The target was a B1 protein-like protein from Ditrysia. Its site was largely helical, with an aromatic pocket and a neighbouring leucine-rich surface bordered by charged side chains. All structures and outcomes described here were computed predictions, and none was measured experimentally.

Target sequence: MKTFLFLVFVMAVAGQAVEAHNVHLSQAQKEKAQQYTVECQKETGVKPELLLEAKQGKLSDDDALKKFTLCFFKKSGIVDGEGKLNVETALSKLPEGVDKADAKKLLEECRKKTGKDAADTAFAILKCYSQGTKTHVLF

Starting minibinder, 69 residues: NRLQQKLQKILKKIRLIRDAIEDMAHEAGHHGGFAGWFFAGIAPVVIPQLVEEVERDLEELEELIEELQ

Computed backbone of the complex, before any changes:
Amino acid sequence: MKTFLFLVFVMAVAGQAVEAHNVHLSQAQKEKAQQYTVECQKETGVKPELLLEAKQGKLSDDDALKKFTLCFFKKSGIVDGEGKLNVETALSKLPEGVDKADAKKLLEECRKKTGKDAADTAFAILKCYSQGTKTHVLF
Amino acid sequence: NRLQQKLQKILKKIRLIRDAIEDMAHEAGHHGGFAGWFFAGIAPVVIPQLVEEVERDLEELEELIEELQ
Repeated sequence: MKTFLFLVFVMAVAGQAVEAHNVHLSQAQKEKAQQYTVECQKETGVKPELLLEAKQGKLSDDDALKKFTLCFFKKSGIVDGEGKLNVETALSKLPEGVDKADAKKLLEECRKKTGKDAADTAFAILKCYSQGTKTHVLF
Repeated sequence: NRLQQKLQKILKKIRLIRDAIEDMAHEAGHHGGFAGWFFAGIAPVVIPQLVEEVERDLEELEELIEELQ
């Protein structure tokens, strides 16, 4: 009796897992992100530790990291030379499976962020979006 | 002291590498947003750099230990 109920529970959980969709970047998107990372690290001199800390959620108030962010955004075409975000271009860079309506709303809010210069502005936009996605956890 | 400080710096780098490897293992099941795209290139580029730094730091630590003996 208990073994049967456990098997039914496992089957129900497996059914839920099959309905879950992974969000994936294409191989081309991954290769471009790596290329931009190499180029922008070379241009800015940002320390590797700061980049990994940023990936893990610690966005240090570091000038090289801010310049790296701007460099990456400019190379990908999502900001212009003044650091102004193009929301439609940014949406085109999102992985498949992301709710674009929710992402667009957040990007429209975050593009209003400004800083003392273009690098500071780009970094503020990144911080805004990173914080926003934490509060809009998708099921 | 210098030995303790050197060890702490090495441990910090090792923890960053471990966490980055664990994050890469979870990417297939993670939702990626705009931040996920921005960070997608970081781990493959930066982990080899940090491994080289740790190797150099360990060599310096070995030299320091020999000086204290």

The binder's second helix supplied most of the starting interface. Its F38 sat among target F68, T69, F72, F73 and L126, while its I42 and V46 covered target L51 and L52. From the first helix, L16 and A20 also met target L52. Each mutant was built from and compared with the incumbent, the best design so far.

Mutant 1 combined A28L, H30V and W37Y, and was expected to leave affinity about the same. The tryptophan had contacted target L25, F72, S76, I78 and K93; tyrosine kept F72 and K93 and exchanged the rest for Q29 and A33. Both new loop residues only grazed the target.

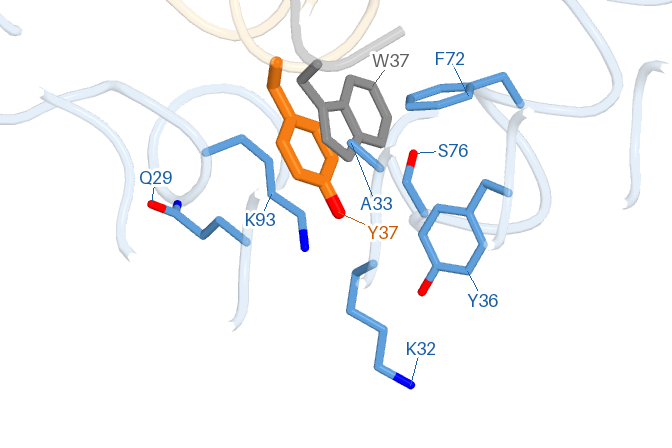
W37Y, with the old side chain in gray, the new one in orange and target residues, including F72 and K93, in blue. Only one of the repeated predictions is pictured each time, with dashes for its possible hydrogen bonds; the text goes by what most predictions agree on, which may be fewer bonds.

F38T, F39N and Q49R together made little difference to predicted affinity. The pose shifted, and binder position 38 left the aromatic pocket for target K55, which also hydrogen-bonded to binder N39. Binder R49 kept the hydrogen bond to target Q41. New polar links, from binder D19 and D23 to target Q56 and K55 respectively, may have offset the lost burial.

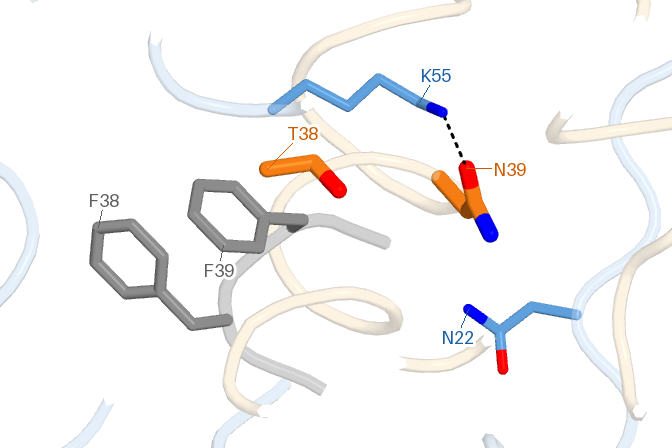
F38T and F39N near target N22 and K55, with the old binder overlaid on the new pose.

E67A was predicted to be neutral. Near the binder's C terminus, neither glutamate nor alanine made lasting contact with the target.

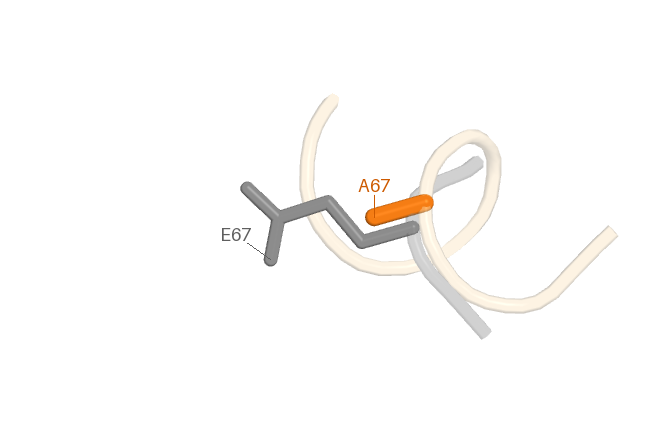
E67A in overlay, with no target residue close enough to draw.

Mutant 4, carrying A28L, G41H and P44R, was expected to reduce affinity. Binder G41 had lightly touched target A33, Q34 and T37, whereas histidine lay against K30 and Q34. Arginine retained the proline's contact with target Q34, and leucine only brushed the surface. Since A28L had appeared in a neutral mutant, the second-helix mutations were the likelier cause, perhaps through crowding or altered helix geometry.

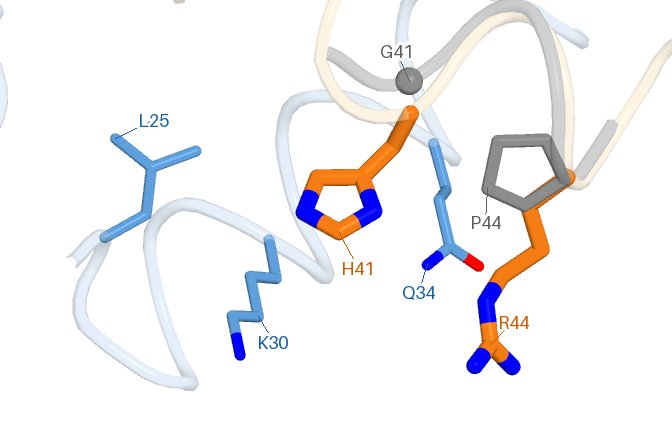
G41H and P44R in overlay, beside target L25, K30 and Q34.

With K13H, F34G and F38L, expected affinity held steady. In a shifted pose, binder L38 still reached target F68 and F72 but lost the rest of the pocket. Binder G34 skimmed target I78 and L94, and position 13 remained marginal beside target E49. Partial filling of the pocket appeared tolerable in this combination.

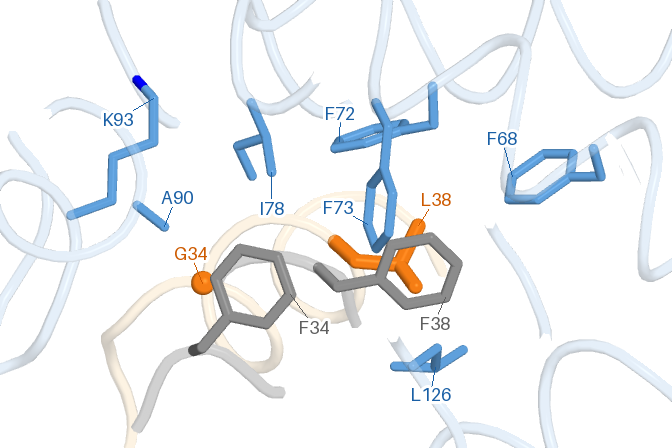
F38L and F34G among target residues including F68, F72, F73 and I78.

D19S brought no appreciable change in predicted affinity. Serine turned a faint contact with target Q56 into a hydrogen bond, possibly worth little because water competes for such partners.

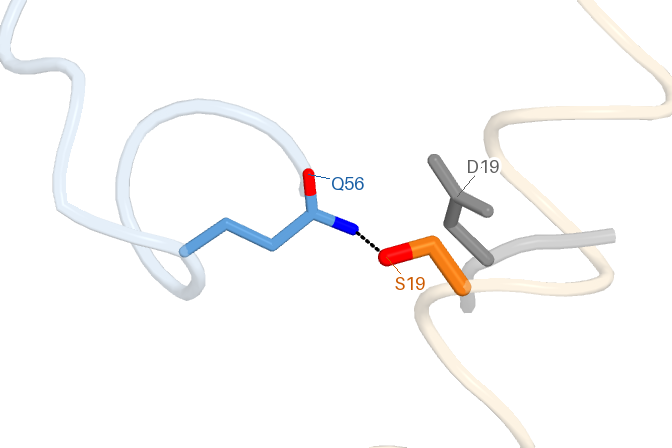
D19S beside target Q56.

The pair A20L and H30F was expected to reduce affinity sharply. Alanine had rested against target L52, and leucine extended to K55 as well. Binder position 30 merely traded a glancing contact with target V23 for others with N22 and L138. The contacts did not explain so large a loss, although leucine may have been too bulky for the first helix's close approach.

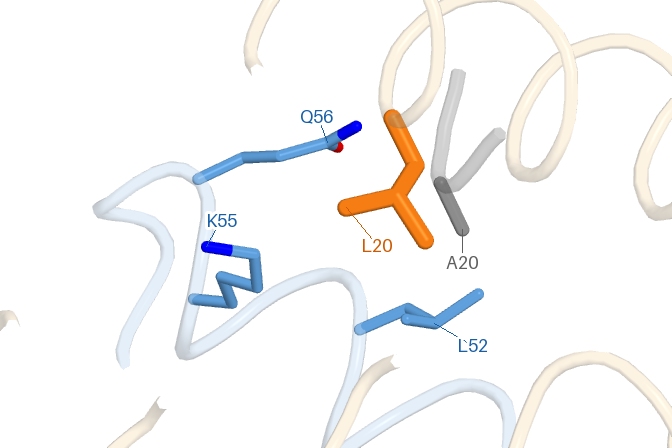
A20L with target L52, K55 and Q56.

Mutant 8 introduced G29T and A35Q, and roughly matched the incumbent in predicted affinity. Binder position 29 stayed clear of the target. Glutamine, unlike the alanine it replaced, reached target Y129 and hydrogen-bonded to T133, without evident benefit.

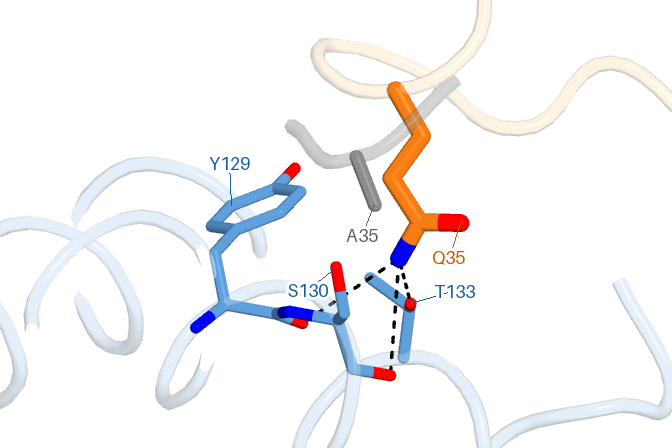
A35Q in overlay, near target Y129, S130 and T133.

Little change in affinity was expected from D23E with G32E. The longer E23 converted a light touch on target K55 into a salt bridge, while binder E32 came just within reach of target Y129 and T133. Exposed ion pairs often barely repay the cost of shedding water, which may have applied here.

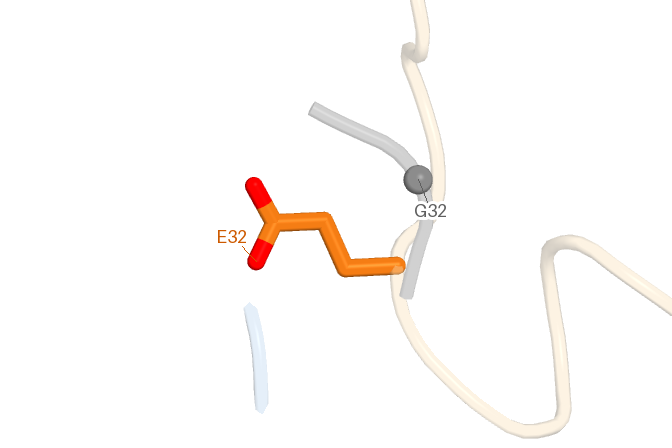
G32E in overlay, with no target residue near enough to show.

Q8E, D23S and H31G were jointly predicted to be neutral. Binder position 8 remained off the interface, S23 kept a faint contact with target K55, and G31 newly grazed target F139. None of the replaced side chains had contributed much contact.

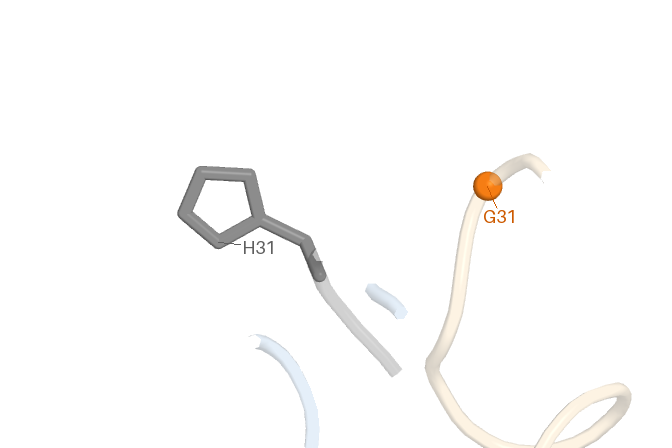
H31G in overlay, with no target residue in drawing range.

Q49L left modelled affinity essentially unchanged. A hydrogen bond to target Q41 gave way to nonpolar contact with target P48, apparently an even trade.

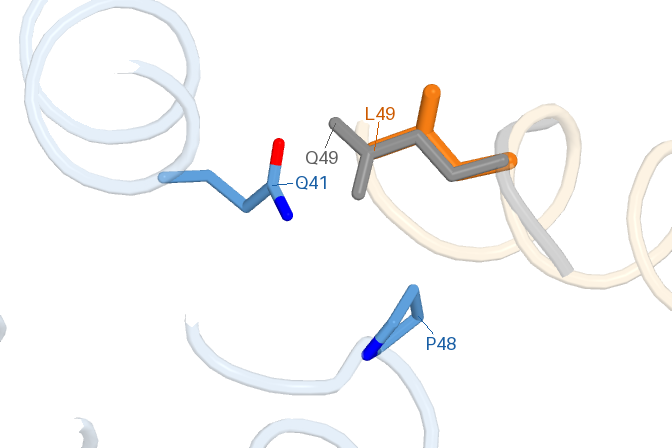
Q49L in overlay, beside target Q41 and P48.

W37E, alone in mutant 12, was expected to enhance affinity. Glutamate gave up the tryptophan's contacts with target L25, S76 and I78, but kept F72 and formed a salt bridge with K93. Nearby, binder G33 gained a backbone hydrogen bond to target K93, binder F34 reached target L107, and binder A35 met target Y129. The benefit plausibly came both from charge pairing and from letting neighbours settle once the bulky ring was gone. This mutant became the incumbent.

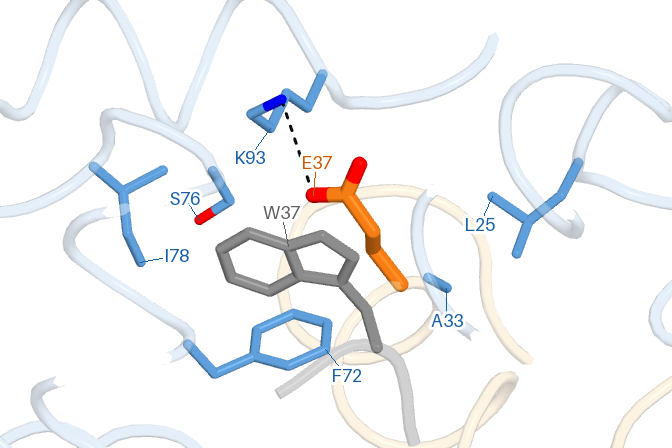
W37E with target L25, F72, S76, I78 and K93.

Adding I14W had no clear effect on predicted affinity. Tryptophan reached target V10, where isoleucine had made no stable contact, but this peripheral addition seemed to count for little.

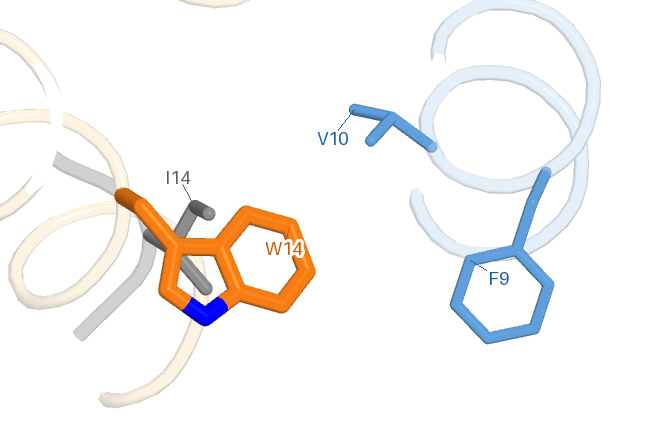
I14W near target F9 and V10.

L16G with I42T was expected to reduce affinity greatly. Glycine lost the leucine's contact with target E49 and only skimmed L52 and Q56. Threonine retained target L51 but lost the isoleucine's contacts with L52 and K55. Both mutations removed nonpolar surface, and glycine may also have weakened the first helix; their shares could not be separated.

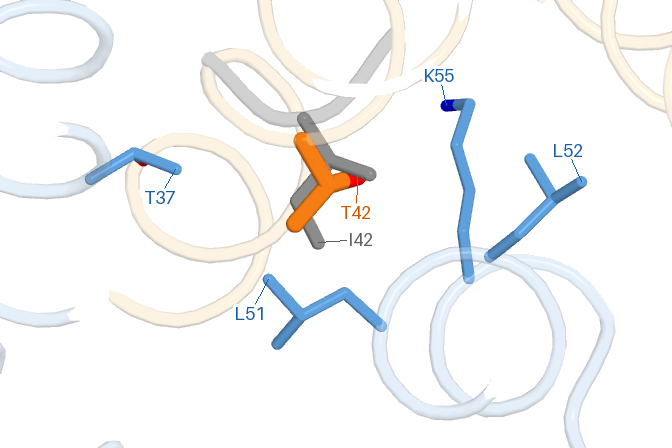
I42T with target T37, L51, L52 and K55.

Mutant 15 combined the reversion E37W with F39L and G41V, and predicted affinity fell steeply. The salt bridge to target K93 disappeared, binder position 39 lost its hold on target K55, and valine pressed against target A33 and Q34. The pose shifted, and binder F34 lost target F73 and I78. Undoing W37E probably contributed, and bulk at position 41 was again suspect.

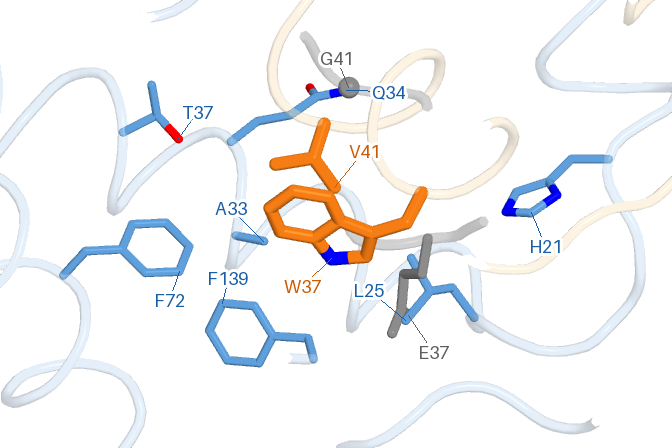
E37W and G41V in overlay, near target L25, A33, Q34, F72 and F139.

F39Y and V46A together were expected to enhance affinity. Tyrosine kept target K55, added A54 and hydrogen-bonded to S130, suggesting that a ring with a polar tip suited this spot. The smaller alanine released target L51 while retaining P48 and L52. Neither mutation was tested alone, and both passed into the new incumbent.

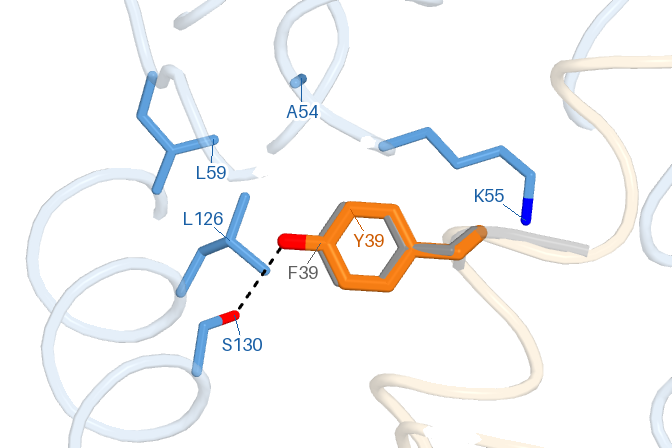
F39Y with target A54, K55, L126 and S130.

Mutant 17 added A28P, A35L and L64M, a set expected to enhance affinity further. Proline firmed up a marginal contact with target H21 and may have stiffened the loop. Leucine offered target Y129 more nonpolar surface than alanine had, while binder position 64 stayed off the interface. The hydrogen bond from binder Y39 to target S130 was lost, so it appeared dispensable. All three mutations were carried forward.

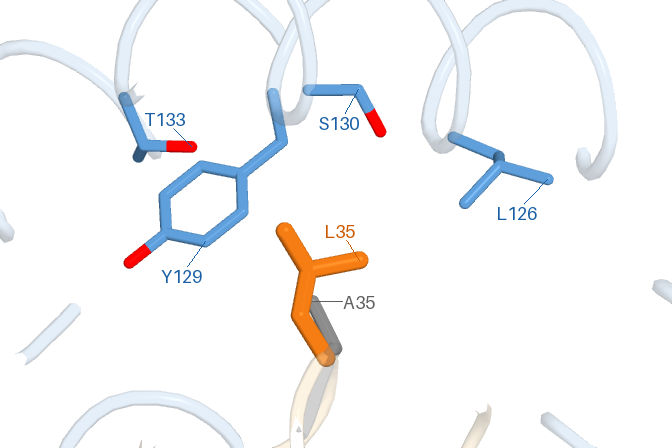
A35L beside target L126, Y129, S130 and T133.

Reduced affinity was predicted for L35F with the reversion A46V. Phenylalanine lost the leucine's contact with target Y129, although valine regained target L51. The pose moved, and binder H31 lost a backbone hydrogen bond to target N22. Either larger side chain could have disturbed the fit, and the incumbent stood.

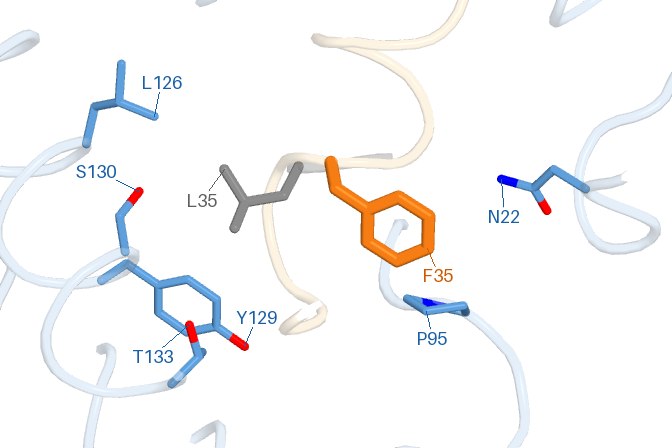
L35F near target N22, P95, Y129 and T133.

The combination of F38V, A43E and E66Q was expected to reduce affinity. Valine kept only target F72 of the phenylalanine's pocket contacts, and the pose shifted. Binder E43 added a salt bridge to target K55, while position 66 remained out of contact. Underfilling the pocket was a plausible cost, but earlier neutral mutants with threonine or leucine at position 38 suggested that any such cost depended on the surrounding sequence.

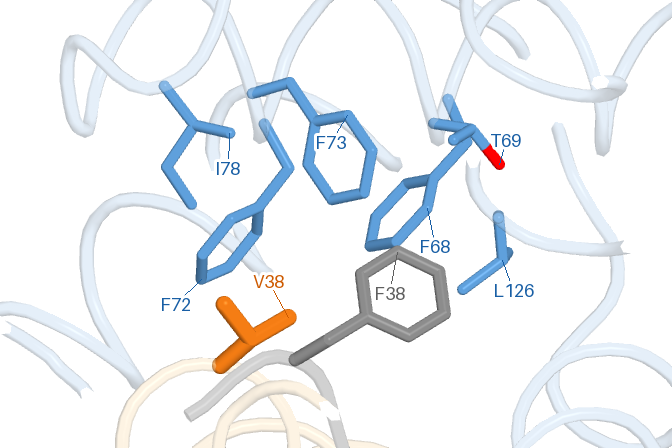
F38V with target F68, T69, F72, F73 and L126.

The best design overall was mutant 17, carrying A28P, A35L, W37E, F39Y, V46A and L64M. Together these were expected to enhance affinity greatly over the start, and the interface was predicted with confidence.

Final sequence: NRLQQKLQKILKKIRLIRDAIEDMAHEPGHHGGFLGEFYAGIAPVAIPQLVEEVERDLEELEEMIEELQ

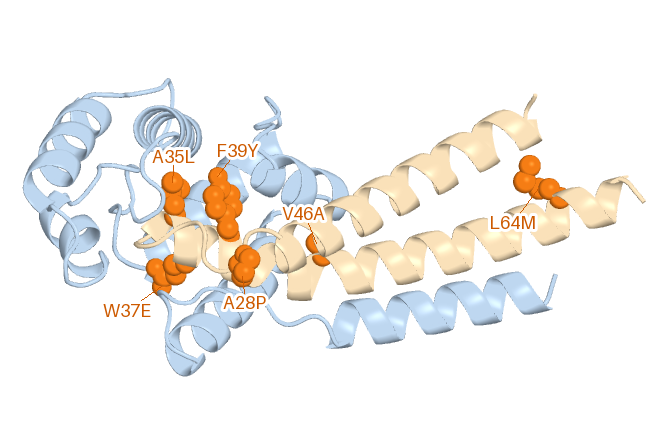
The final complex, with the target in pale blue, the binder in pale orange and side chains that differ from the start as orange spheres.

The predictions favored a binder whose second helix presented nonpolar side chains to the target's aromatic region: F34 against target F73, I78, A90, L107 and Y129, L35 on target Y129, and F38 in the pocket around target F68 and F72. Every mutant that replaced F38 shifted the pose, though not all lost predicted affinity. The best-isolated preference was for glutamate over tryptophan at binder position 37, opposite target K93. Binder L16, A20 and I42 covered the target stretch from E49 to K55, where nonpolar bulk seemed to suit positions 16 and 42, and a small side chain position 20. Binder Y39 on target K55, a small A46 by target L52 and the loop's P28 on target H21 were also favored, though only in combinations.

The predictions disfavored mutants that enlarged binder G41 or A20, stripped down L16 and I42, or paired phenylalanine at 35 with valine at 46; each warning rested on mutations made together. Extra hydrogen bonds at the rim and salt bridges to target K55 brought no evident gain, so the modelled preference was for close nonpolar fit, supported by an acidic partner for target K93.